The target is the nitrogen regulatory IIA component of the PTS system from Oxalobacteraceae.

Target sequence: MNTFSQYLLPENIFLDLRAANKLQAFALIAGLLERNCHINRALVYQKLYERENMDSTGLGSGVAIPHAQVAGIKQPIAAFVRLHAPLDFSAPDEQPVSELFVLLLPVRTTRDHLQILAELAGMLCDPQFRTGLGNAGDVSAVLQCLQKQTLAS

Starting minibinder: MSQEEAFEIFFDLLHRMLKFVIEKDKDLVGILQKKARKLAEEFDYDEDEIDEEEYEALEEIFDELMRELYEESGGDEDLYDFLFGDEEDEQ

Here is the predicted structure of the unmutated complex.
Amino acid sequence: MNTFSQYLLPENIFLDLRAANKLQAFALIAGLLERNCHINRALVYQKLYERENMDSTGLGSGVAIPHAQVAGIKQPIAAFVRLHAPLDFSAPDEQPVSELFVLLLPVRTTRDHLQILAELAGMLCDPQFRTGLGNAGDVSAVLQCLQKQTLAS
Amino acid sequence: MSQEEAFEIFFDLLHRMLKFVIEKDKDLVGILQKKARKLAEEFDYDEDEIDEEEYEALEEIFDELMRELYEESGGDEDLYDFLFGDEEDEQ
């Protein structure tokens, strides 16, 4: 099981998030994570906004990895979001983003933090993974897709 | 500098590189994965601060990553500009 999915709870998989732009998406996600993980939504929004404003987290091919360090959490919190309509994230391929791999990190860094990025890189470069994820229509299917993906070395 | 600041710098740099290489070549992504793992091993997770020698060790790993990506790409000039873009072209 990869490290991203290790920290991804089923309640943090959101498959039809309706937002008008990326900042509204962050606000909605922060509210959902406050409900599900008992973290301060204003802080989550602020940290995601500040990180995104430094340099967009859009990767290309419809994917972004919004992430930030957030005080007050003891371990990473992951979320997967499929947007109802794709949003502009200023991705390098100029395509809008429809899927978000959200990652909140504790301020005290652990080995897992950089390892999550390395694992996401491997997963996202695999066409079978991207196709399987795109075809996953419910939370259970998405979770199975993410949990089944192993690191290629 | 704080460990938090150093981590954010290198995480951001790795993320920017991933944006460039993810659609180009699986071998480039493999190099990124290997070096991200090595960077993760170099952080001292029990300390709040990183001194100059610790930071230089992290930079050396990252410099090796940039050189390996450039070499594996066959000297791709777009990759060179991306890796070192926004710096002065003093060549």

Every structure and binding effect described here is computed, not measured.

## Mutant 1

With E4F+F11Y, the binder likely ranks below the running best, which for now is the starting design. Both swaps sit in helix 1, where one trades an acid for an aromatic ring and the other adds a hydroxyl. Neither design can be placed reliably on the target, so contacts cannot explain the drop.

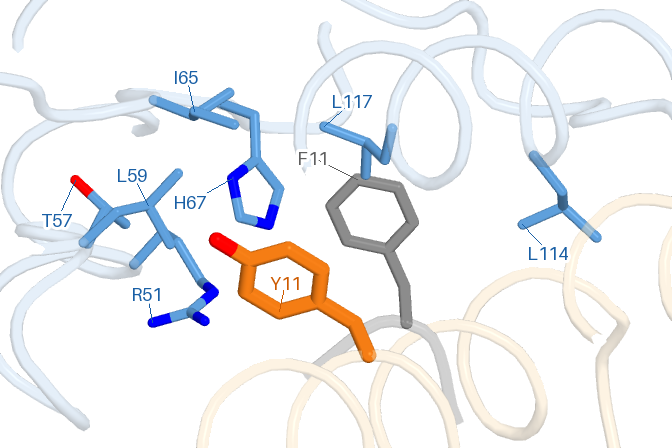
F11Y, with the old side chain in gray, the new in orange, and target residues including His67, Leu114 and Leu117 in blue. Each close-up shows one of several predicted models, with close polar atoms joined by dashes; only those that persist from model to model count as bonds in the text.

## Mutant 2

The binder bearing F11M+E23Q+A36K+Y45Q is predicted to underperform the running best. Helix 1 loses a ring and a negative charge, helix 2 gains a lysine, and a loop loses its tyrosine. The binding mode remains uncertain, leaving the cause open, and the starting design stays.

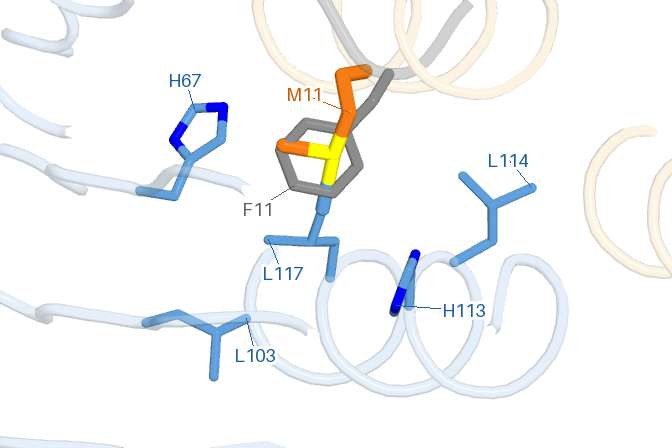
F11M with target His67, Leu103, Leu114 and Leu117.

## Mutant 3

The predicted outcome of E8S+D12N is improved binding. With two acids gone from helix 1, the binder takes up a defined position. Its Asn12 hydrogen-bonds to and rests against target Arg51, while its Ser8 grazes target Gln69. Neutral polar side chains may suit this patch, though neither swap is tested alone. This mutant becomes the running best.

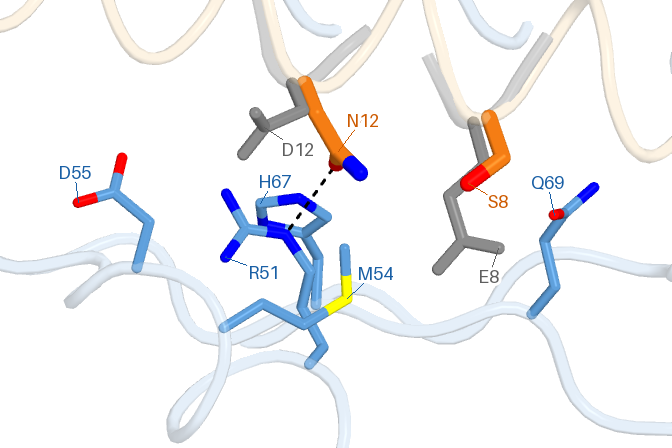
E8S+D12N with target Arg51, Asp55 and Gln69.

## Mutant 4

With F11L+R16K+A40E, the binder likely falls far below the running best, and its placement becomes uncertain. Before the swaps, binder Phe11 nestles among target His67, Leu105, Leu114 and Leu117, and binder Arg16 forms a salt bridge with target Asp55. Leucine may underfill the ring's site, and lysine may pair differently. In helix 2, replacing Ala40 with glutamate could put a charge against the target's greasy Leu114.

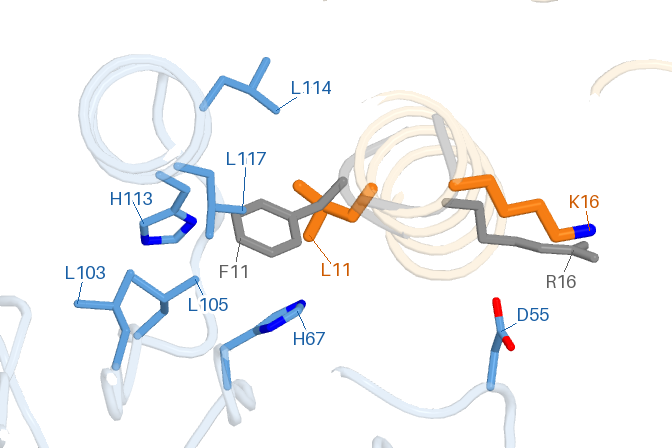
F11L+R16K with target Asp55, His67, Leu105 and Leu114.

## Mutant 5

The V29K+Y45Q mutant is expected to bind far worse than the running best. Binder Val29, in helix 2, had touched target Ala121 and Cys125, while the binder's loop residue Tyr45 lay along target Thr109, Thr110 and Arg111. No dependable arrangement survives, perhaps because flexible polar side chains replace useful packing surfaces.

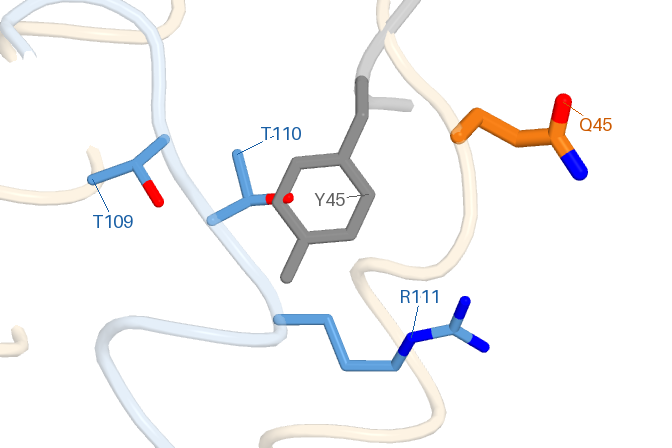
Y45Q with target Thr109, Thr110 and Arg111.

## Mutant 6

For F7L+Y45K+F82E, the computed result is essentially unchanged binding. In binder helix 1, Leu7 keeps target Thr109 and Leu114 and adds Thr110, but gives up Gln69, Leu105 and His113. Binder Lys45 loses the tyrosine's contacts, and position 82, in helix 4, has no lasting contact either way. The contacts do not explain why these losses cost so little. The swaps are not kept.

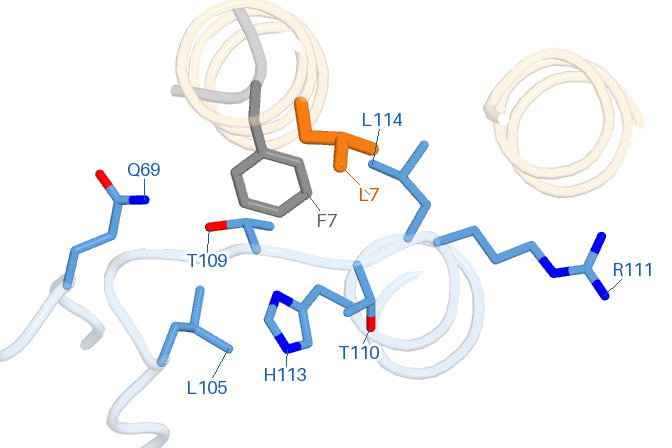
F7L with target Gln69, Thr109, Thr110 and Leu114.

## Mutant 7

With Q3K+R16Y+A40Q+D48E, the binder likely ranks far below the running best and has no clear binding mode. Tyrosine cannot reproduce binder Arg16's salt bridge to target Asp55, and glutamine may crowd target Leu114 where alanine fitted. The other swaps alter binder Gln3, which skimmed target Thr109 from helix 1, and lengthen the binder's loop residue Asp48, which paired with target Arg108.

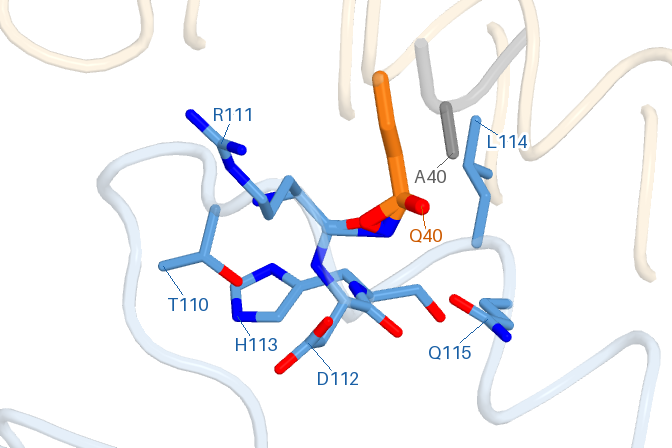
A40Q with target Arg111, Leu114 and Gln115.

## Mutant 8

The binder carrying N12D+H15M+L18M+A40M is predicted to trail the running best, and its position is unresolved. In helix 1, binder His15 had hydrogen-bonded to the backbone of target Thr57, a bond methionine is unlikely to replace. The swaps also disturb binder Asn12 at target Arg51, binder Leu18 at target Leu59 and Ala121, and binder Ala40 at target Leu114. Any of them could contribute.

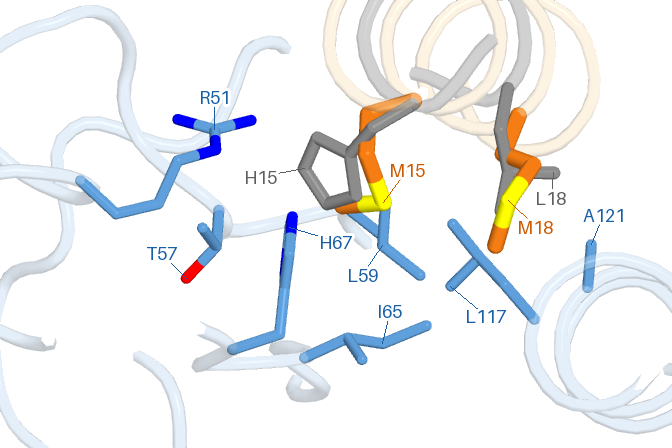
H15M+L18M with target Thr57, Leu59, His67 and Ala121.

## Mutant 9

The modelled effect of F7L+K19E+A36E+E41V is a large loss of binding, with no settled placement. Binder Lys19, in helix 1, had bonded to target Asp55 and the Ser56 backbone, so reversing its charge plausibly brings repulsion. In helix 2, glutamate may not fit where binder Ala36 met target Ala118. Binder Glu41 only brushed target Arg111, and F7L was tolerated in mutant 6, making those weaker suspects.

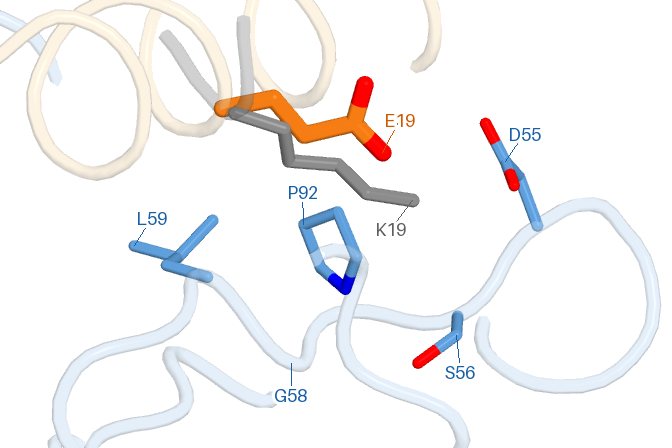
K19E with target Asp55, Ser56, Leu59 and Pro92.

## Mutant 10

With E23Y+F43M+D44P, the binder likely ranks far above the running best. In helix 1, binder Glu23 had a hydrogen bond to target Ser61 and a salt bridge to target Arg130. Tyrosine instead lies against target Pro92 and Asp93, and aromatic rings often stack well on proline.

In the binder's loop, Met43 touches target Leu114 more lightly than phenylalanine did. Binder Pro44, like the aspartate before it, makes no lasting contact but may stiffen the backbone. The credit cannot be divided, and all three swaps carry forward.

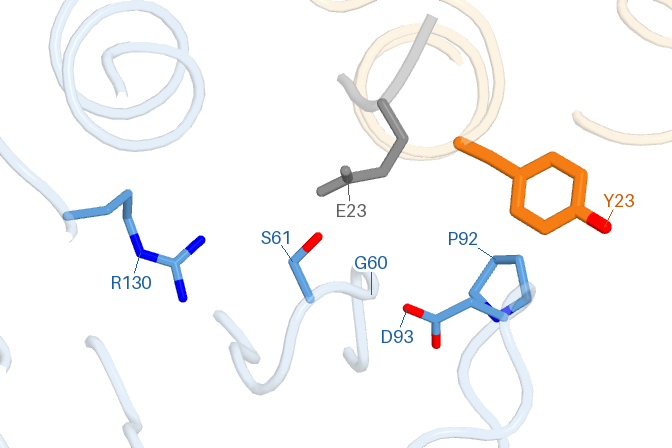
E23Y with target Ser61, Pro92, Asp93 and Arg130.

## Mutant 11

The binder bearing F7L+K26R+L32Y+L39M is predicted to outperform the running best. In binder helix 2, Arg26 keeps contact with target Cys125 and adds a hydrogen bond to target Ser61. Binder Tyr32 sits more fully on target Ala121 than leucine did, while position 39 still only grazes target Leu114.

Binder Leu7 releases target Gln69 and Leu105 but holds Thr109, His113 and Leu114, and binder Phe11 now reaches target His113. The added bond and adjusted packing may together explain the gain. This mutant becomes the running best.

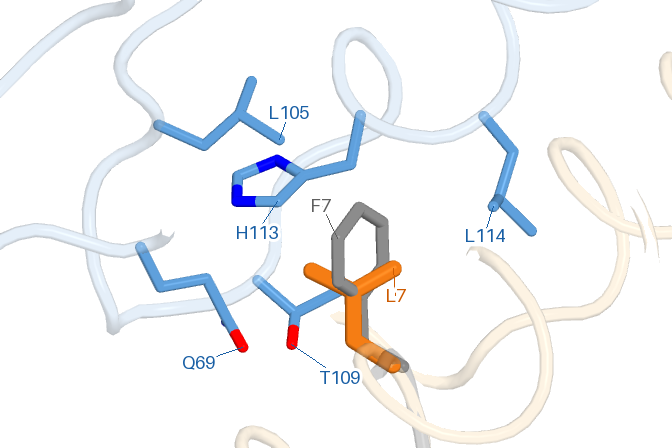
F7L with target Leu105, Thr109, His113 and Leu114.

## Mutant 12

The expected outcome of F11M+I22V+Y45L+D86Q is weaker binding. Binder Met11 misses target His67 and Leu105, which the ring reached. Binder Val22, in helix 1, scarcely reaches target Leu59, and binder Leu45 only skims target Thr110 and Arg111. Loop position 86 still has no lasting contact. Smaller side chains seem to loosen the fit, and binder Asn12 also loses its bond to target Arg51.

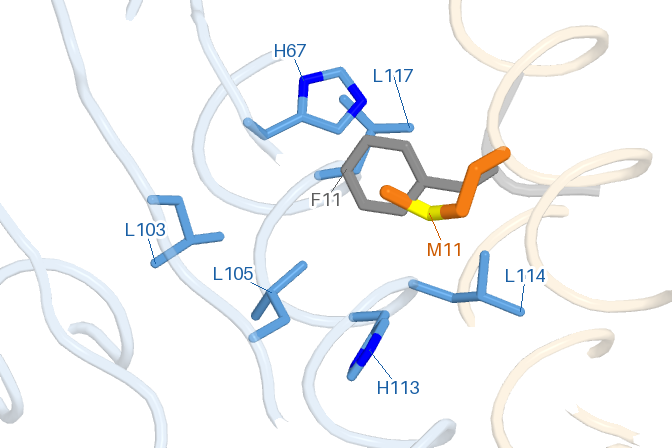
F11M with target His67, Leu105, His113 and Leu117.

## Mutant 13

With L7M+D86N, the binder likely ranks alongside the running best, which stays in place. Binder Met7 covers target Thr109, His113 and Leu114 as leucine did, suggesting that either hydrophobic side chain fits. Binder Asn86 brushes target Asp55. Binder His15 loses its bond to the target Thr57 backbone without an evident net cost.

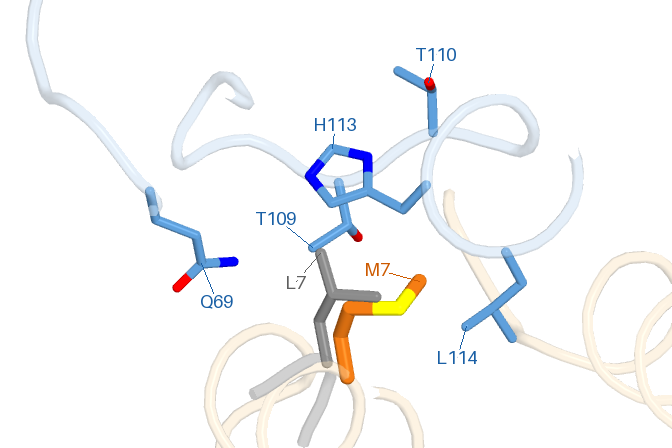
L7M with target Thr109, His113 and Leu114.

## Mutant 14

The Q3K+E4D+I22V+Y45K mutant is predicted to fall far short of the running best. Binder Lys45 replaces the tyrosine's packing with a positive charge near target Arg111. The binder's shorter Asp4 and Val22 loosen contact with target Val107 and Leu59 respectively, while its Lys3 keeps target Thr109. Repulsion may contribute, but Y45K was tolerated in mutant 6, so the surrounding sequence or the other swaps probably matter.

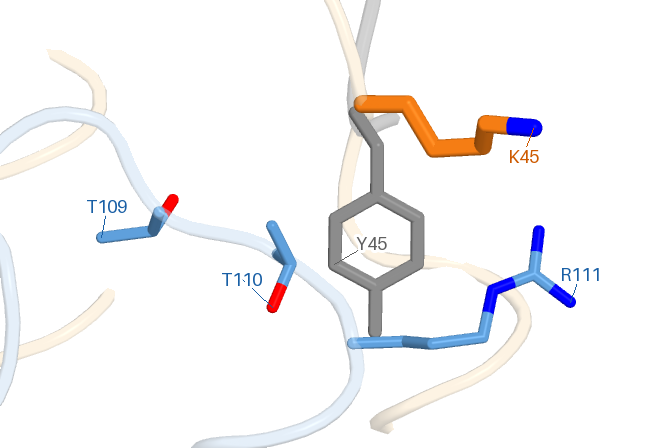
Y45K with target Thr109, Thr110 and Arg111.

## Mutant 15

For L7M+Y45N+F82Y, the computed result is a loss in binding. Binder Met7 retains leucine's partners, and binder Tyr82 still meets target Pro92. Binder Asn45 exchanges broad packing for a hydrogen bond to the target Arg111 backbone. Since L7M was tolerated in mutant 13, losing the ring at 45 is a plausible, though unisolated, cause.

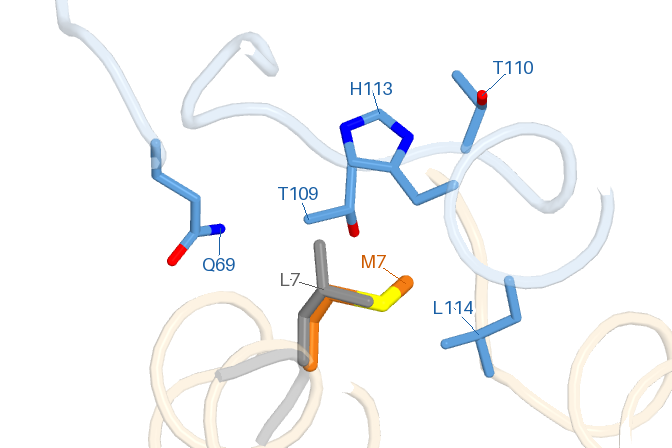
L7M with target Thr109, Thr110, His113 and Leu114.

## Mutant 16

With Q33L+A40M, the binder likely ranks far below the running best and can no longer be placed reliably. In helix 2, binder Gln33 had hydrogen-bonded to the target Ala118 backbone, which leucine's side chain cannot do. Binder Ala40 had fitted against target Leu114 and Gln115, where methionine may be too bulky.

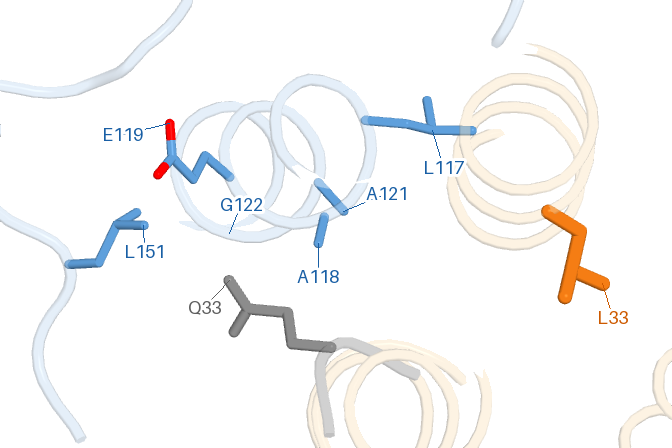
Q33L laid onto the earlier design's pose, with target Ala118, Glu119 and Gly122.

## The final design

The overall best is mutant 11, predicted to bind far better than the start, with a confidently modelled interface. It combines E8S+D12N, E23Y+F43M+D44P and F7L+K26R+L32Y+L39M.

Final sequence: MSQEEALSIFFNLLHRMLKFVIYKDRDLVGIYQKKARKMAEEMPYDEDEIDEEEYEALEEIFDELMRELYEESGGDEDLYDFLFGDEEDEQ

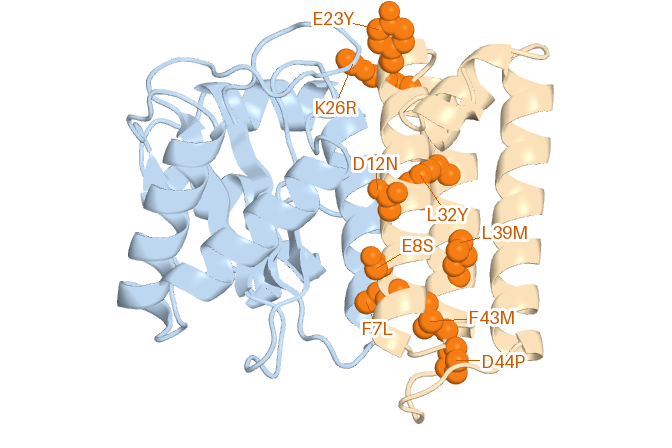
The final complex, with the target pale blue, the binder pale orange and side chains that differ from the start as orange spheres.

## What this target wants

Because the swaps come in groups, preferences at single positions are inferences. The predictions favor a hydrophobic face on binder helix 1: Phe11 against target His67, Leu105, Leu114 and Leu117, leucine or methionine at binder position 7, and binder Leu18 and Ile22 over target Leu59. Around it they favor polar partners, with binder Asn12 at target Arg51, binder His15 at target Thr57, and the binder's positive Arg16 and Lys19 at target Asp55.

At the edges, the favored design sets its Tyr23 on target Pro92, its Tyr45 along target Thr109 to Arg111, and its Asp48 beside target Arg108. Binder helix 2 supplies hydrogen bonds from Arg26 and Gln33, packing from Val29 and Tyr32, and small alanines at 36 and 40, facing target Ala118 and Leu114.

On the binder, the predictions argue against replacing Phe11, enlarging either alanine, shortening Ile22, charging position 29 or removing the positive charges at 16 and 19. Giving up Tyr45 also usually accompanies weaker predicted binding.